The target is PurS, a small subunit of the bacterial enzyme phosphoribosylformylglycinamidine synthase, which works in purine biosynthesis. The chain shown may be only one domain of it. The binder is a nanobody, a single antibody domain that grips with three loops (CDR1 to CDR3), here helped by some of its framework.

Everything below, structures and binding effects alike, was computed; nothing was measured.

Target sequence: MPHFRTGVIVMLQRPILDVQGNTVEQALHAIGFEMMHNVRIGKYIELELEAESAQRARELIEDACRQLLANPVIEEYHIARLEEVPTPELAP
Starting nanobody: QVQLQESGGGLVQAGGSLRLSCVASGRSISDDIMVWFRQAPGKERKFVAAIIFGIPVYAESVKGRFTISRDNAKNTVHLQMNSLKPEDTAVYYCHSADYDDNREYWGKGTQVTVSS

Predicted structure:
């Protein structure tokens, strides 16, 4: 069965004030980066999975996002990377 | 929910030292962004120091004199304040920014007074 590697970005939805982002922004201003603003912070989640195809892999990843990886009330997700990788049991 | 309690403030002569502590209860703060702010009378609250993603960050006015640290076993953040100046006089507030619930939490503050 094909093996895939994916990276998923999870961010607060845009209208929601990002409390950690605002805190980091204040810290950046305090150390000389006053030109930096609208700081937002999220998670990048890497995982691997077996699936029959890239389309099926994407469906499984999106289902995991809706059920667990992202909070649908306040967050949104984006699959930033999905690539087929070599099967781990292969011998030279 | 987090409850934050500052301690360690007081009156000290210029050039002296104080160590502030901020004890958290309710949940672990090991993954939070932890910040010390200060507010002098009639002034806006100002950033002093933070631990952001494990990295200490300092306002220029305190760099080299103050050291922030975190003791995860005691769920506590410290601010070691050395070479204190009268302009360091303020109420010092502990602040936690939580990623998971996207909320901020504040302590009630501890007064630091530096006399000439």
């Amino acid at each position: 069965m094909p093996h895939f590697r994916t990276g998923v970005i999870v961010m607060l939805q845009r209208p929601i004030l990002d409390v950690q982002g605002n805190t980091v922004e204040q810290a950046l201003h305090a150390i000389g980066f006053e030109m930096m603003h609208n700081v937002r912070i999220g998670k990048y989640i890497e995982l691997e999975l077996e699936a029959e195809s890239a389309q099926r892999a994407r469906e499984l990843i999106e289902d995991a996002c809706r059920q667990l990886l992202a909070n649908p009330v306040i967050e949104e997700y984006h699959i930033a990377r999905l690539e087929e990788v070599p099967t781990p049991e292969l011998a030279p | 929910q987090v409850q934050l309690q500052e301690s360690g403030g007081g009156l000290v002569q210029a050039g002296g030292s104080l160590r502030l502590s901020c004890v958290a209860s309710g949940r672990s703060i090991s993954d939070d962004i932890m910040v010390w702010f200060r507010q002098a009378p009639g002034k806006e609250r100002k950033f002093v120091a933070a631990i952001i993603f494990g990295i200490p960050v300092y306002a220029e006015s305190v760099k080299g004199r103050f050291t922030i640290s975190r003791d995860n076993a005691k769920n506590t953040v410290h601010l070691q304040m050395n070479s204190l100046k009268p302009e360091d006089t303020a109420v010092y507030y502990c602040h936690s920014a939580d990623y998971d619930d996207n909320r901020e939490y504040w302590g009630k503050g501890t007064q630091v007074t530096v006399s000439s």

Residues are numbered by simple count along each chain, not by an antibody scheme. The site centers on a target helix offering Val19, Gln20, Thr23, Val24, Gln26, Ala27, Ala30 and Ile31. Beside it lie strand residues such as Leu12 and Lys43, and loop residues such as Leu17, Ile41 and Ile74. It is mostly greasy, with a few polar groups.

In the starting model, the nanobody's Ile33, Ile52, Phe53 and Val57 lay along the helix, with Phe37 and Phe47 of the framework on Gln26 and the two alanines. In CDR3, the backbone of Ala97 hydrogen-bonded to Gln20, Tyr99 covered Gln20, Ile41, Gly42 and Lys43, and Asn102 packed on Leu12 and Val19 while its side chain hydrogen-bonded to the backbone of Leu17 and Val19. This design was the first template. Each step edited the current template, which changed only when an edit was predicted to improve it.

### Step 1: Val35Gln + Ile52Tyr

Val35, in CDR1, made only light contact with the target's Thr23. Ile52, in CDR2, packed against Val24.

Predicted status: affinity sharply diminished versus the template, which stayed as it was. The model gave no reliable placement, so no new contacts can be read. Both replacements are bulkier and more polar, which may have suited this greasy surface poorly, but the pair cannot be separated.

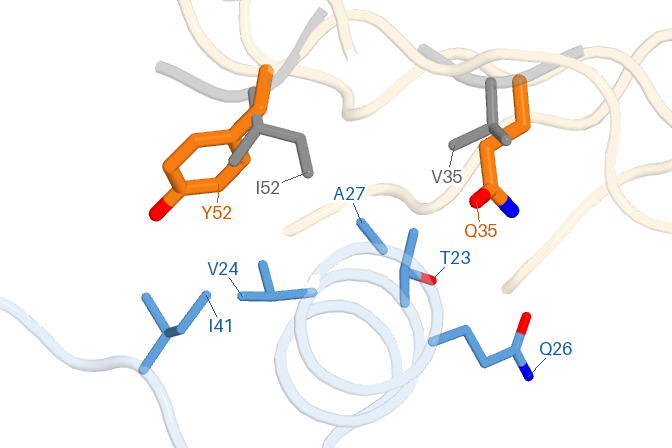
Val35Gln and Ile52Tyr, with the old side chains in gray, the new ones in orange, and target residues including Thr23 and Val24 in blue. Each close-up shows one of several predicted models, with close polar atoms joined by dashes; the text goes by what most predictions agree on, which may be fewer bonds.

### Step 2: Val35Leu + Tyr99Asp

Val35 again touched Thr23 lightly. Tyr99, in CDR3, spread over the target's Gln20, Ile41, Gly42 and Lys43.

The annotation for this pair was affinity-reducing, by prediction, and the template was kept. The variant's pose was too uncertain to show what replaced the old contacts. Aspartate lacks tyrosine's broad aromatic ring, a plausible cause, though Val35Leu may have contributed.

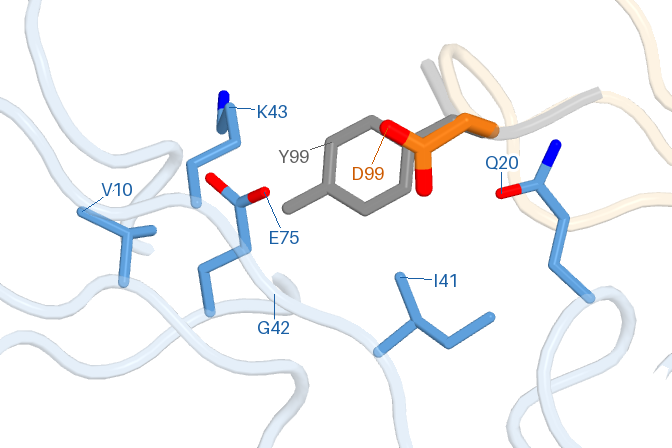
Tyr99Asp, shown with target residues Gln20, Ile41, Gly42 and Lys43.

### Step 3: Ala59Ile + Tyr99His

Ala59, at the end of CDR2, brushed the target's Ala30. Tyr99 still had its four-residue patch.

In this variant, the predicted interaction with the target was preserved, at about the template's level, and the edits were not carried forward. Ile59 still only grazed Ala30, while His99 kept Gln20 and lost Ile41, Gly42 and Lys43. Histidine is a smaller aromatic, which may explain its shorter reach. Why the lost contacts carried no predicted cost is unclear; one edit could have masked the other.

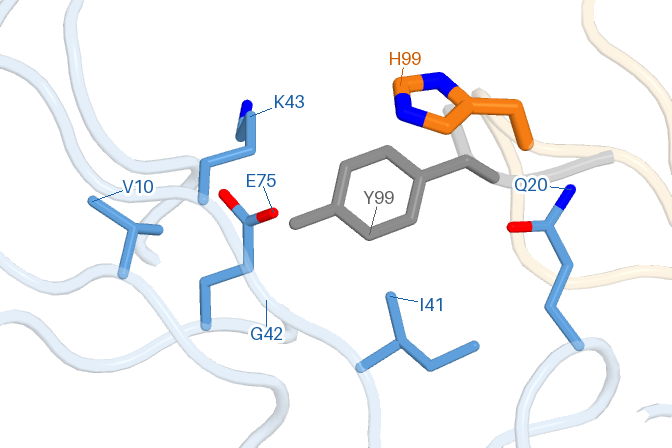
Tyr99His, shown with target residues Gln20, Ile41, Gly42 and Lys43.

### Step 4: Phe53Tyr

Phe53, in CDR2, packed on the target's Val24 and Ile41.

Predicted status: affinity retained from the template, which did not change. Tyr53 formed a hydrogen bond to Gln20 in place of the two greasy contacts. Tyrosine is phenylalanine plus a hydroxyl, so a polar gain may have offset a nonpolar loss.

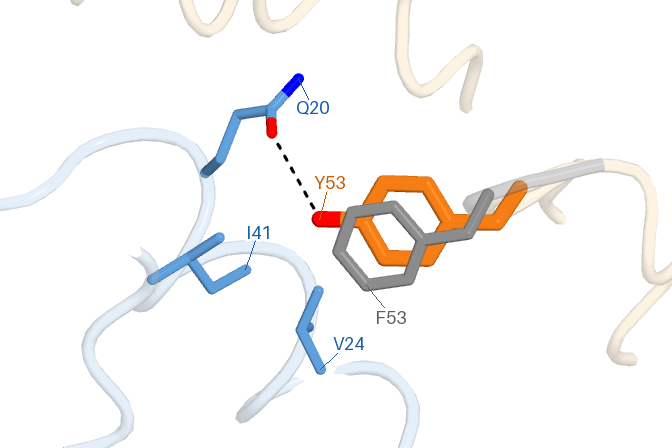
Phe53Tyr, shown with target residues Gln20, Val24 and Ile41.

### Step 5: Val57Ile

Val57, also in CDR2, packed on the target's Ile31.

The edit was annotated as affinity-neutral in the prediction, and the template stood. Ile57 made only light contact with Ala27 and Ile31, and nearby Phe53 lost its packing on Ile41. The extra carbon evidently brought no better packing here.

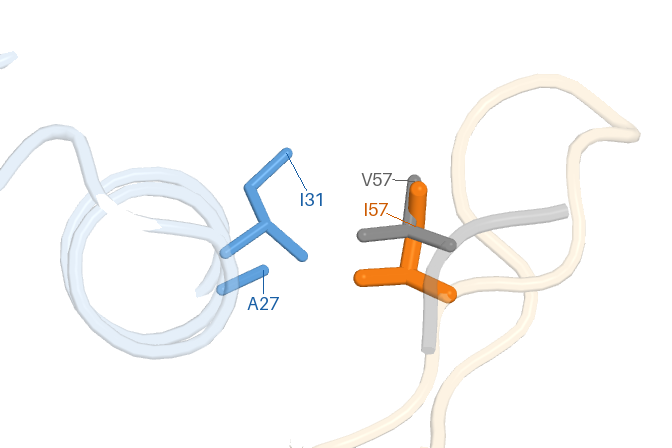
Val57Ile, shown with target residues Ala27 and Ile31.

### Step 6: Asp32Lys + Ile52Phe

Asp32, in CDR1, touched the target's Gln20 lightly, and Ile52 packed on Val24.

With both edits, the modelled interaction with the target was greatly weakened, so neither was kept. No dependable pose came back. Lysine reverses the charge at position 32 and phenylalanine adds bulk at 52; either might be responsible.

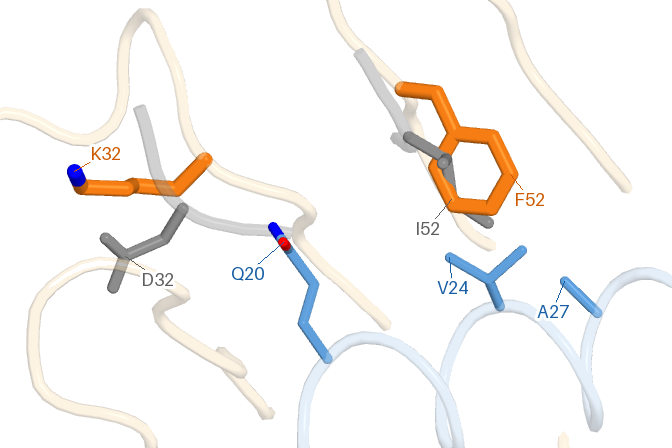
Asp32Lys and Ile52Phe, shown with target residues Gln20, Val24 and Ala27.

### Step 7: Asp31Leu + Tyr99Trp

Asp31, in CDR1, had slight contact with Gln20. Tyr99 held its usual patch of Gln20, Ile41, Gly42 and Lys43.

Predicted status: affinity diminished versus the template, which remained in place. The new contacts could not be resolved. Tryptophan is aromatic too, so aromaticity alone may not be enough at position 99; its larger size could be a problem, unless Asp31Leu was the cause.

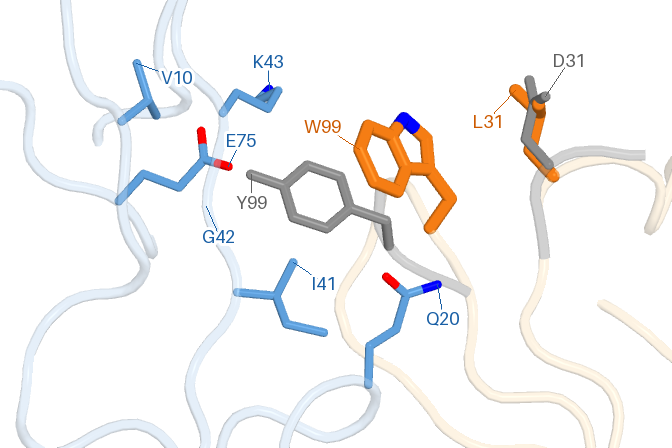
Asp31Leu and Tyr99Trp, shown with target residues Gln20, Ile41 and Lys43.

### Step 8: Val35Ser

This step returned to Val35 and its light touch on Thr23, now with a single edit.

It was annotated as affinity-enhancing, a computed gain, and Val35Ser joined the template. Ser35 touched Thr23 just as lightly as valine had, so the contacts do not account for the gain. Serine is small and polar, which may suit this spot beside a threonine.

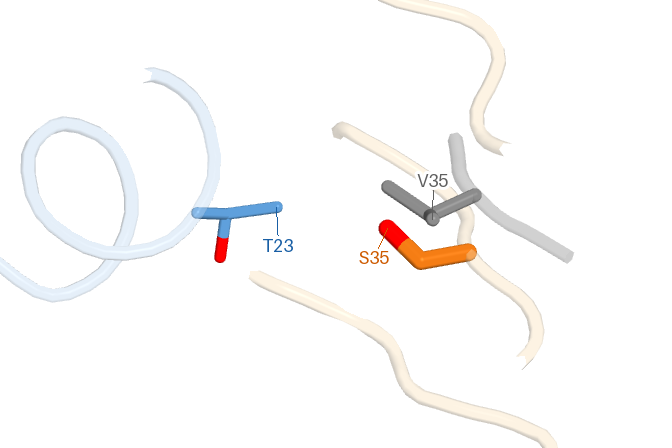
Val35Ser, shown with target residue Thr23.

### Step 9: Ser35Tyr + Phe53Val

Ser35 grazed Thr23. Phe53, in the updated template, packed on Val24.

In the double variant, the predicted interaction with the target was severely weakened, and the template kept both residues. The model settled on no clear pose. Tyrosine is far larger than serine, and valine gives up an aromatic ring; the result cannot be assigned to one or the other.

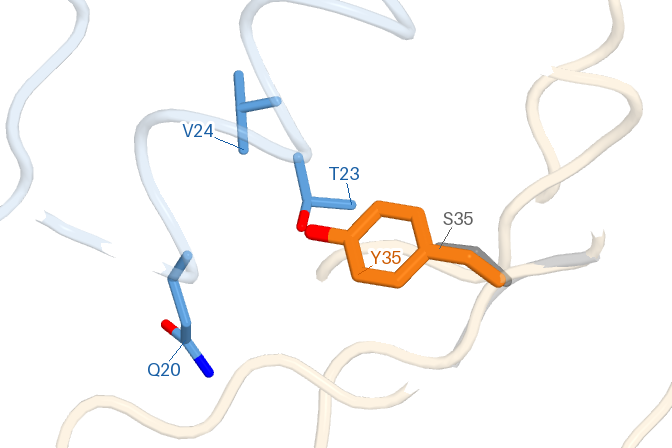
Ser35Tyr, with the variant laid onto the earlier design's pose, near target residues Gln20, Thr23 and Val24.

### Step 10: Ile33His + Val57Ile

Ile33, in CDR1, packed on the target's Gln20 and Thr23. Val57 now packed on Ala27.

Predicted status: affinity strongly diminished versus the template, which was left alone. The contacts of the new residues were not resolved. Val57Ile had looked neutral by itself in the earlier template, so suspicion falls on His33, which is more polar than isoleucine, but the combination could also matter.

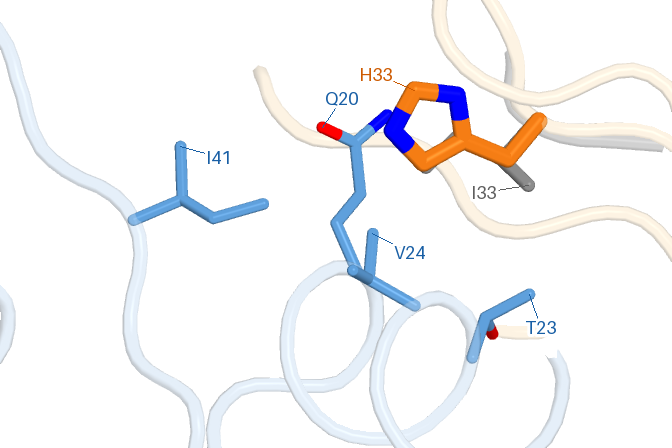
Ile33His, shown with target residues Gln20, Thr23 and Val24.

### Step 11: Ile33Lys + Asp101Phe

Ile33 packed on Gln20 and Thr23 as before. Asp101, in CDR3, only skimmed the target's Ile74.

The pair was annotated as strongly affinity-reducing, again a prediction, and was dropped. There was no trustworthy view of the new contacts. Lysine puts a charge where a greasy side chain had packed, a likely cost, although Asp101Phe was an equally drastic swap.

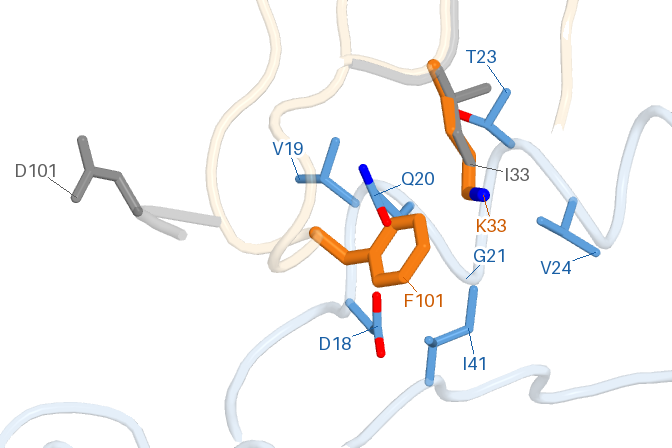
Ile33Lys and Asp101Phe, with the variant laid onto the earlier design's pose, near target residues Gln20, Thr23 and Val24.

### Step 12: Phe53Tyr + Pro56Thr

Phe53 packed on Val24. Pro56, also in CDR2, had no lasting contact with the target.

In this variant, the predicted interaction with the target was strengthened, and both edits entered the template. Tyr53 hydrogen-bonded to Gln20 and packed on Ile41; Thr56 still made no steady contact. The new polar contact may have helped, but Phe53Tyr alone had been neutral before Val35Ser was present, so the credit stays shared.

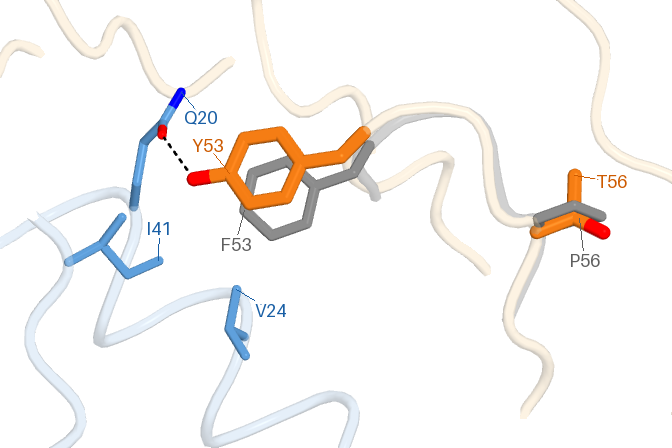
Phe53Tyr and Pro56Thr, shown with target residues Gln20, Val24 and Ile41.

### Step 13: Ala59Val

Ala59 still barely met the target's Ala30.

Predicted status: affinity retained from the template, which was not updated. Val59 did pack on Ala30, as a larger nonpolar side chain might, yet that fuller contact brought no clear predicted gain.

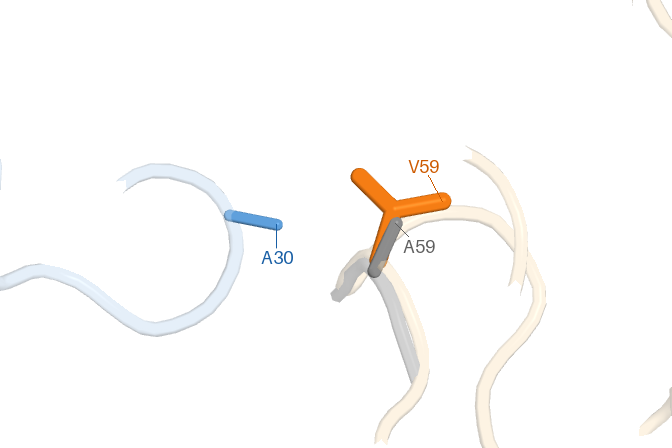
Ala59Val, shown with target residue Ala30.

### Step 14: Ile52Val + Asn102Tyr

Ile52 packed on Val24. Asn102, in CDR3, packed on Leu12 and Val19, and its side chain hydrogen-bonded to the backbone of Leu17 and Val19.

The pair was annotated as strongly affinity-reducing in the prediction, and the template was unchanged. No new contacts could be read with confidence. Tyrosine is much bulkier than asparagine and may not fit the same place, though the trimmed side chain at 52 was changed too.

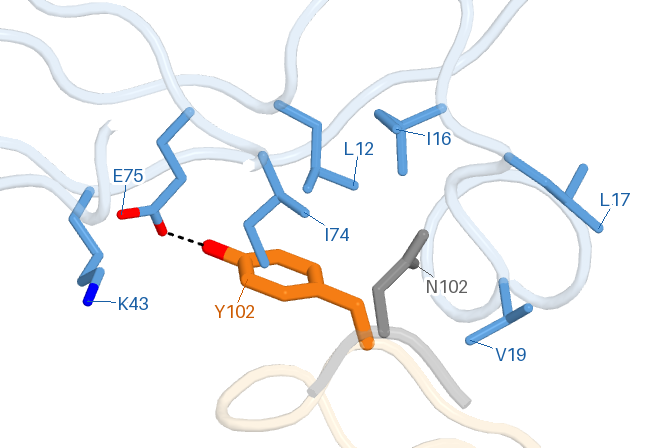
Asn102Tyr, shown with target residues Leu12, Leu17 and Val19.

### Step 15: Tyr99Gln + Asn102Trp

Tyr99 covered Gln20, Ile41, Gly42 and Lys43, while Asn102 kept its packing and backbone hydrogen bonds.

In the double variant, the modelled interaction with the target was badly weakened, and neither edit was adopted. The pose was again unresolved. Glutamine removes an aromatic ring and tryptophan replaces a compact amide with a large one, so two important contacts were disturbed together.

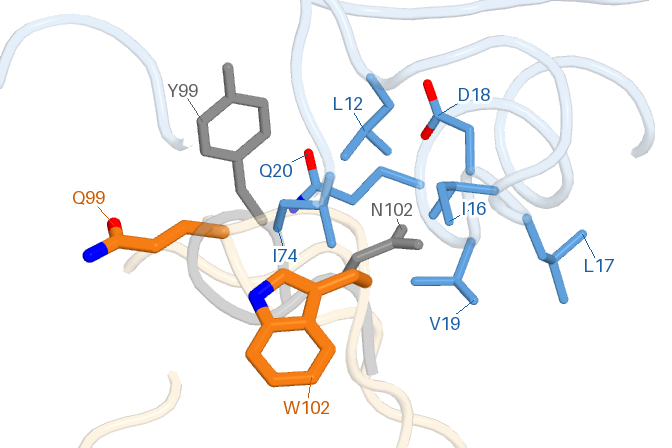
Tyr99Gln and Asn102Trp, shown with target residues Leu12, Leu17, Val19 and Gln20.

### Step 16: Tyr53Trp

Tyr53, now part of the template, hydrogen-bonded to Gln20 and packed on Ile41.

Predicted status: affinity retained from the template, which kept its tyrosine. Trp53 packed on Val24 and Ile41 but lost the hydrogen bond. Wider nonpolar contact may have made up for the polar one.

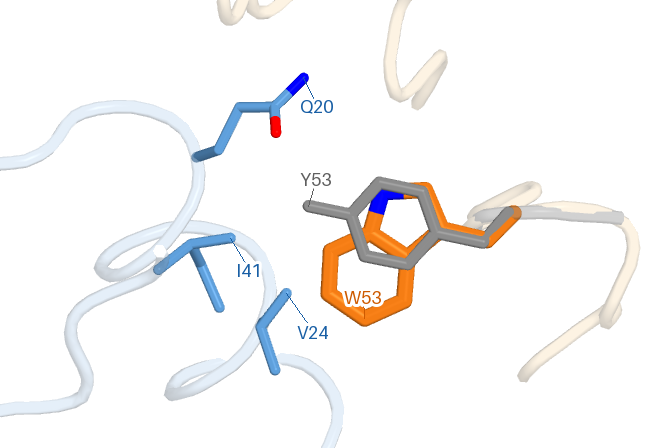
Tyr53Trp, shown with target residues Gln20, Val24 and Ile41.

### Step 17: Ala59Val + Asp101Glu

Ala59 grazed Ala30, and Asp101 grazed Ile74.

The pair was annotated as affinity-enhancing, by prediction, and both edits were carried forward. Val59 packed on Ala30, while Glu101 touched Ile74 as lightly as aspartate had. Ala59Val alone had been neutral in this same template, so the gain seems to need Asp101Glu or the combination. The contacts do not show why.

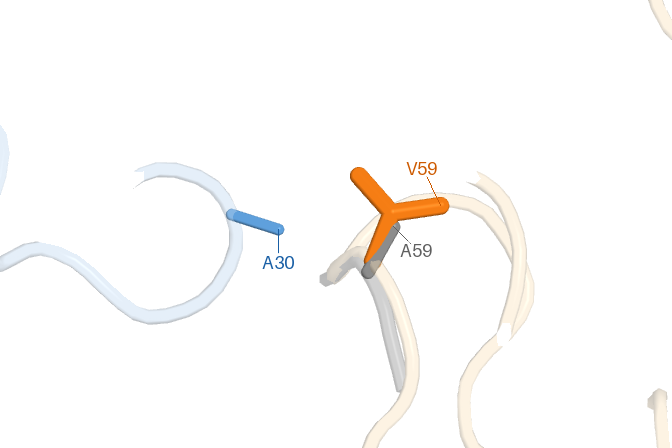
Ala59Val, shown with target residue Ala30.

### The best design

The last template was the best overall, carrying Val35Ser, Phe53Tyr, Pro56Thr, Ala59Val and Asp101Glu. It was predicted to bind far better than the start, with moderate confidence in its modelled interface.

Best nanobody: QVQLQESGGGLVQAGGSLRLSCVASGRSISDDIMSWFRQAPGKERKFVAAIIYGITVYVESVKGRFTISRDNAKNTVHLQMNSLKPEDTAVYYCHSADYDENREYWGKGTQVTVSS

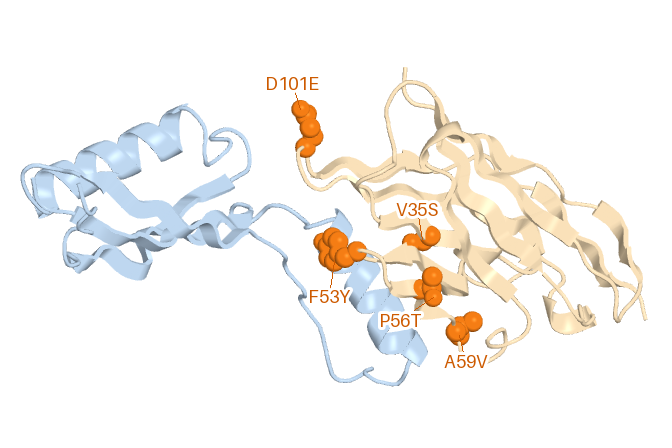
The whole complex, with the target in pale blue, the nanobody in pale orange, and the side chains that differ from the start as orange spheres.

### What this target wants from a binder

The predictions favor a mostly greasy surface along the helix, with a few well-placed polar contacts. Ile33 and Ile52 pack on Gln20, Thr23 and Val24, and every variant including a change at either was predicted far worse. Those edits always came in pairs, so keeping isoleucine is the cautious choice, not a proven need.

Position 53 favors an aromatic side chain: phenylalanine, tyrosine and tryptophan all served, while valine appeared only in a failed pair. Position 35 favors small serine; larger replacements did poorly, though always with a partner. Position 57 tolerates valine or isoleucine, and 59 accepts small or medium nonpolar side chains.

In CDR3, Tyr99 and Asn102 are best left alone. Histidine at 99 was tolerated in one pair, but aspartate, glutamine and tryptophan all sat in weakened ones. Both bulky aromatics tried at 102 came in pairs predicted far worse, and they put at risk the side chain that reaches the backbone of Leu17 and Val19. At 101, an acidic residue looks safer than phenylalanine. Above all, avoid placing charge or excess bulk where compact side chains already pack.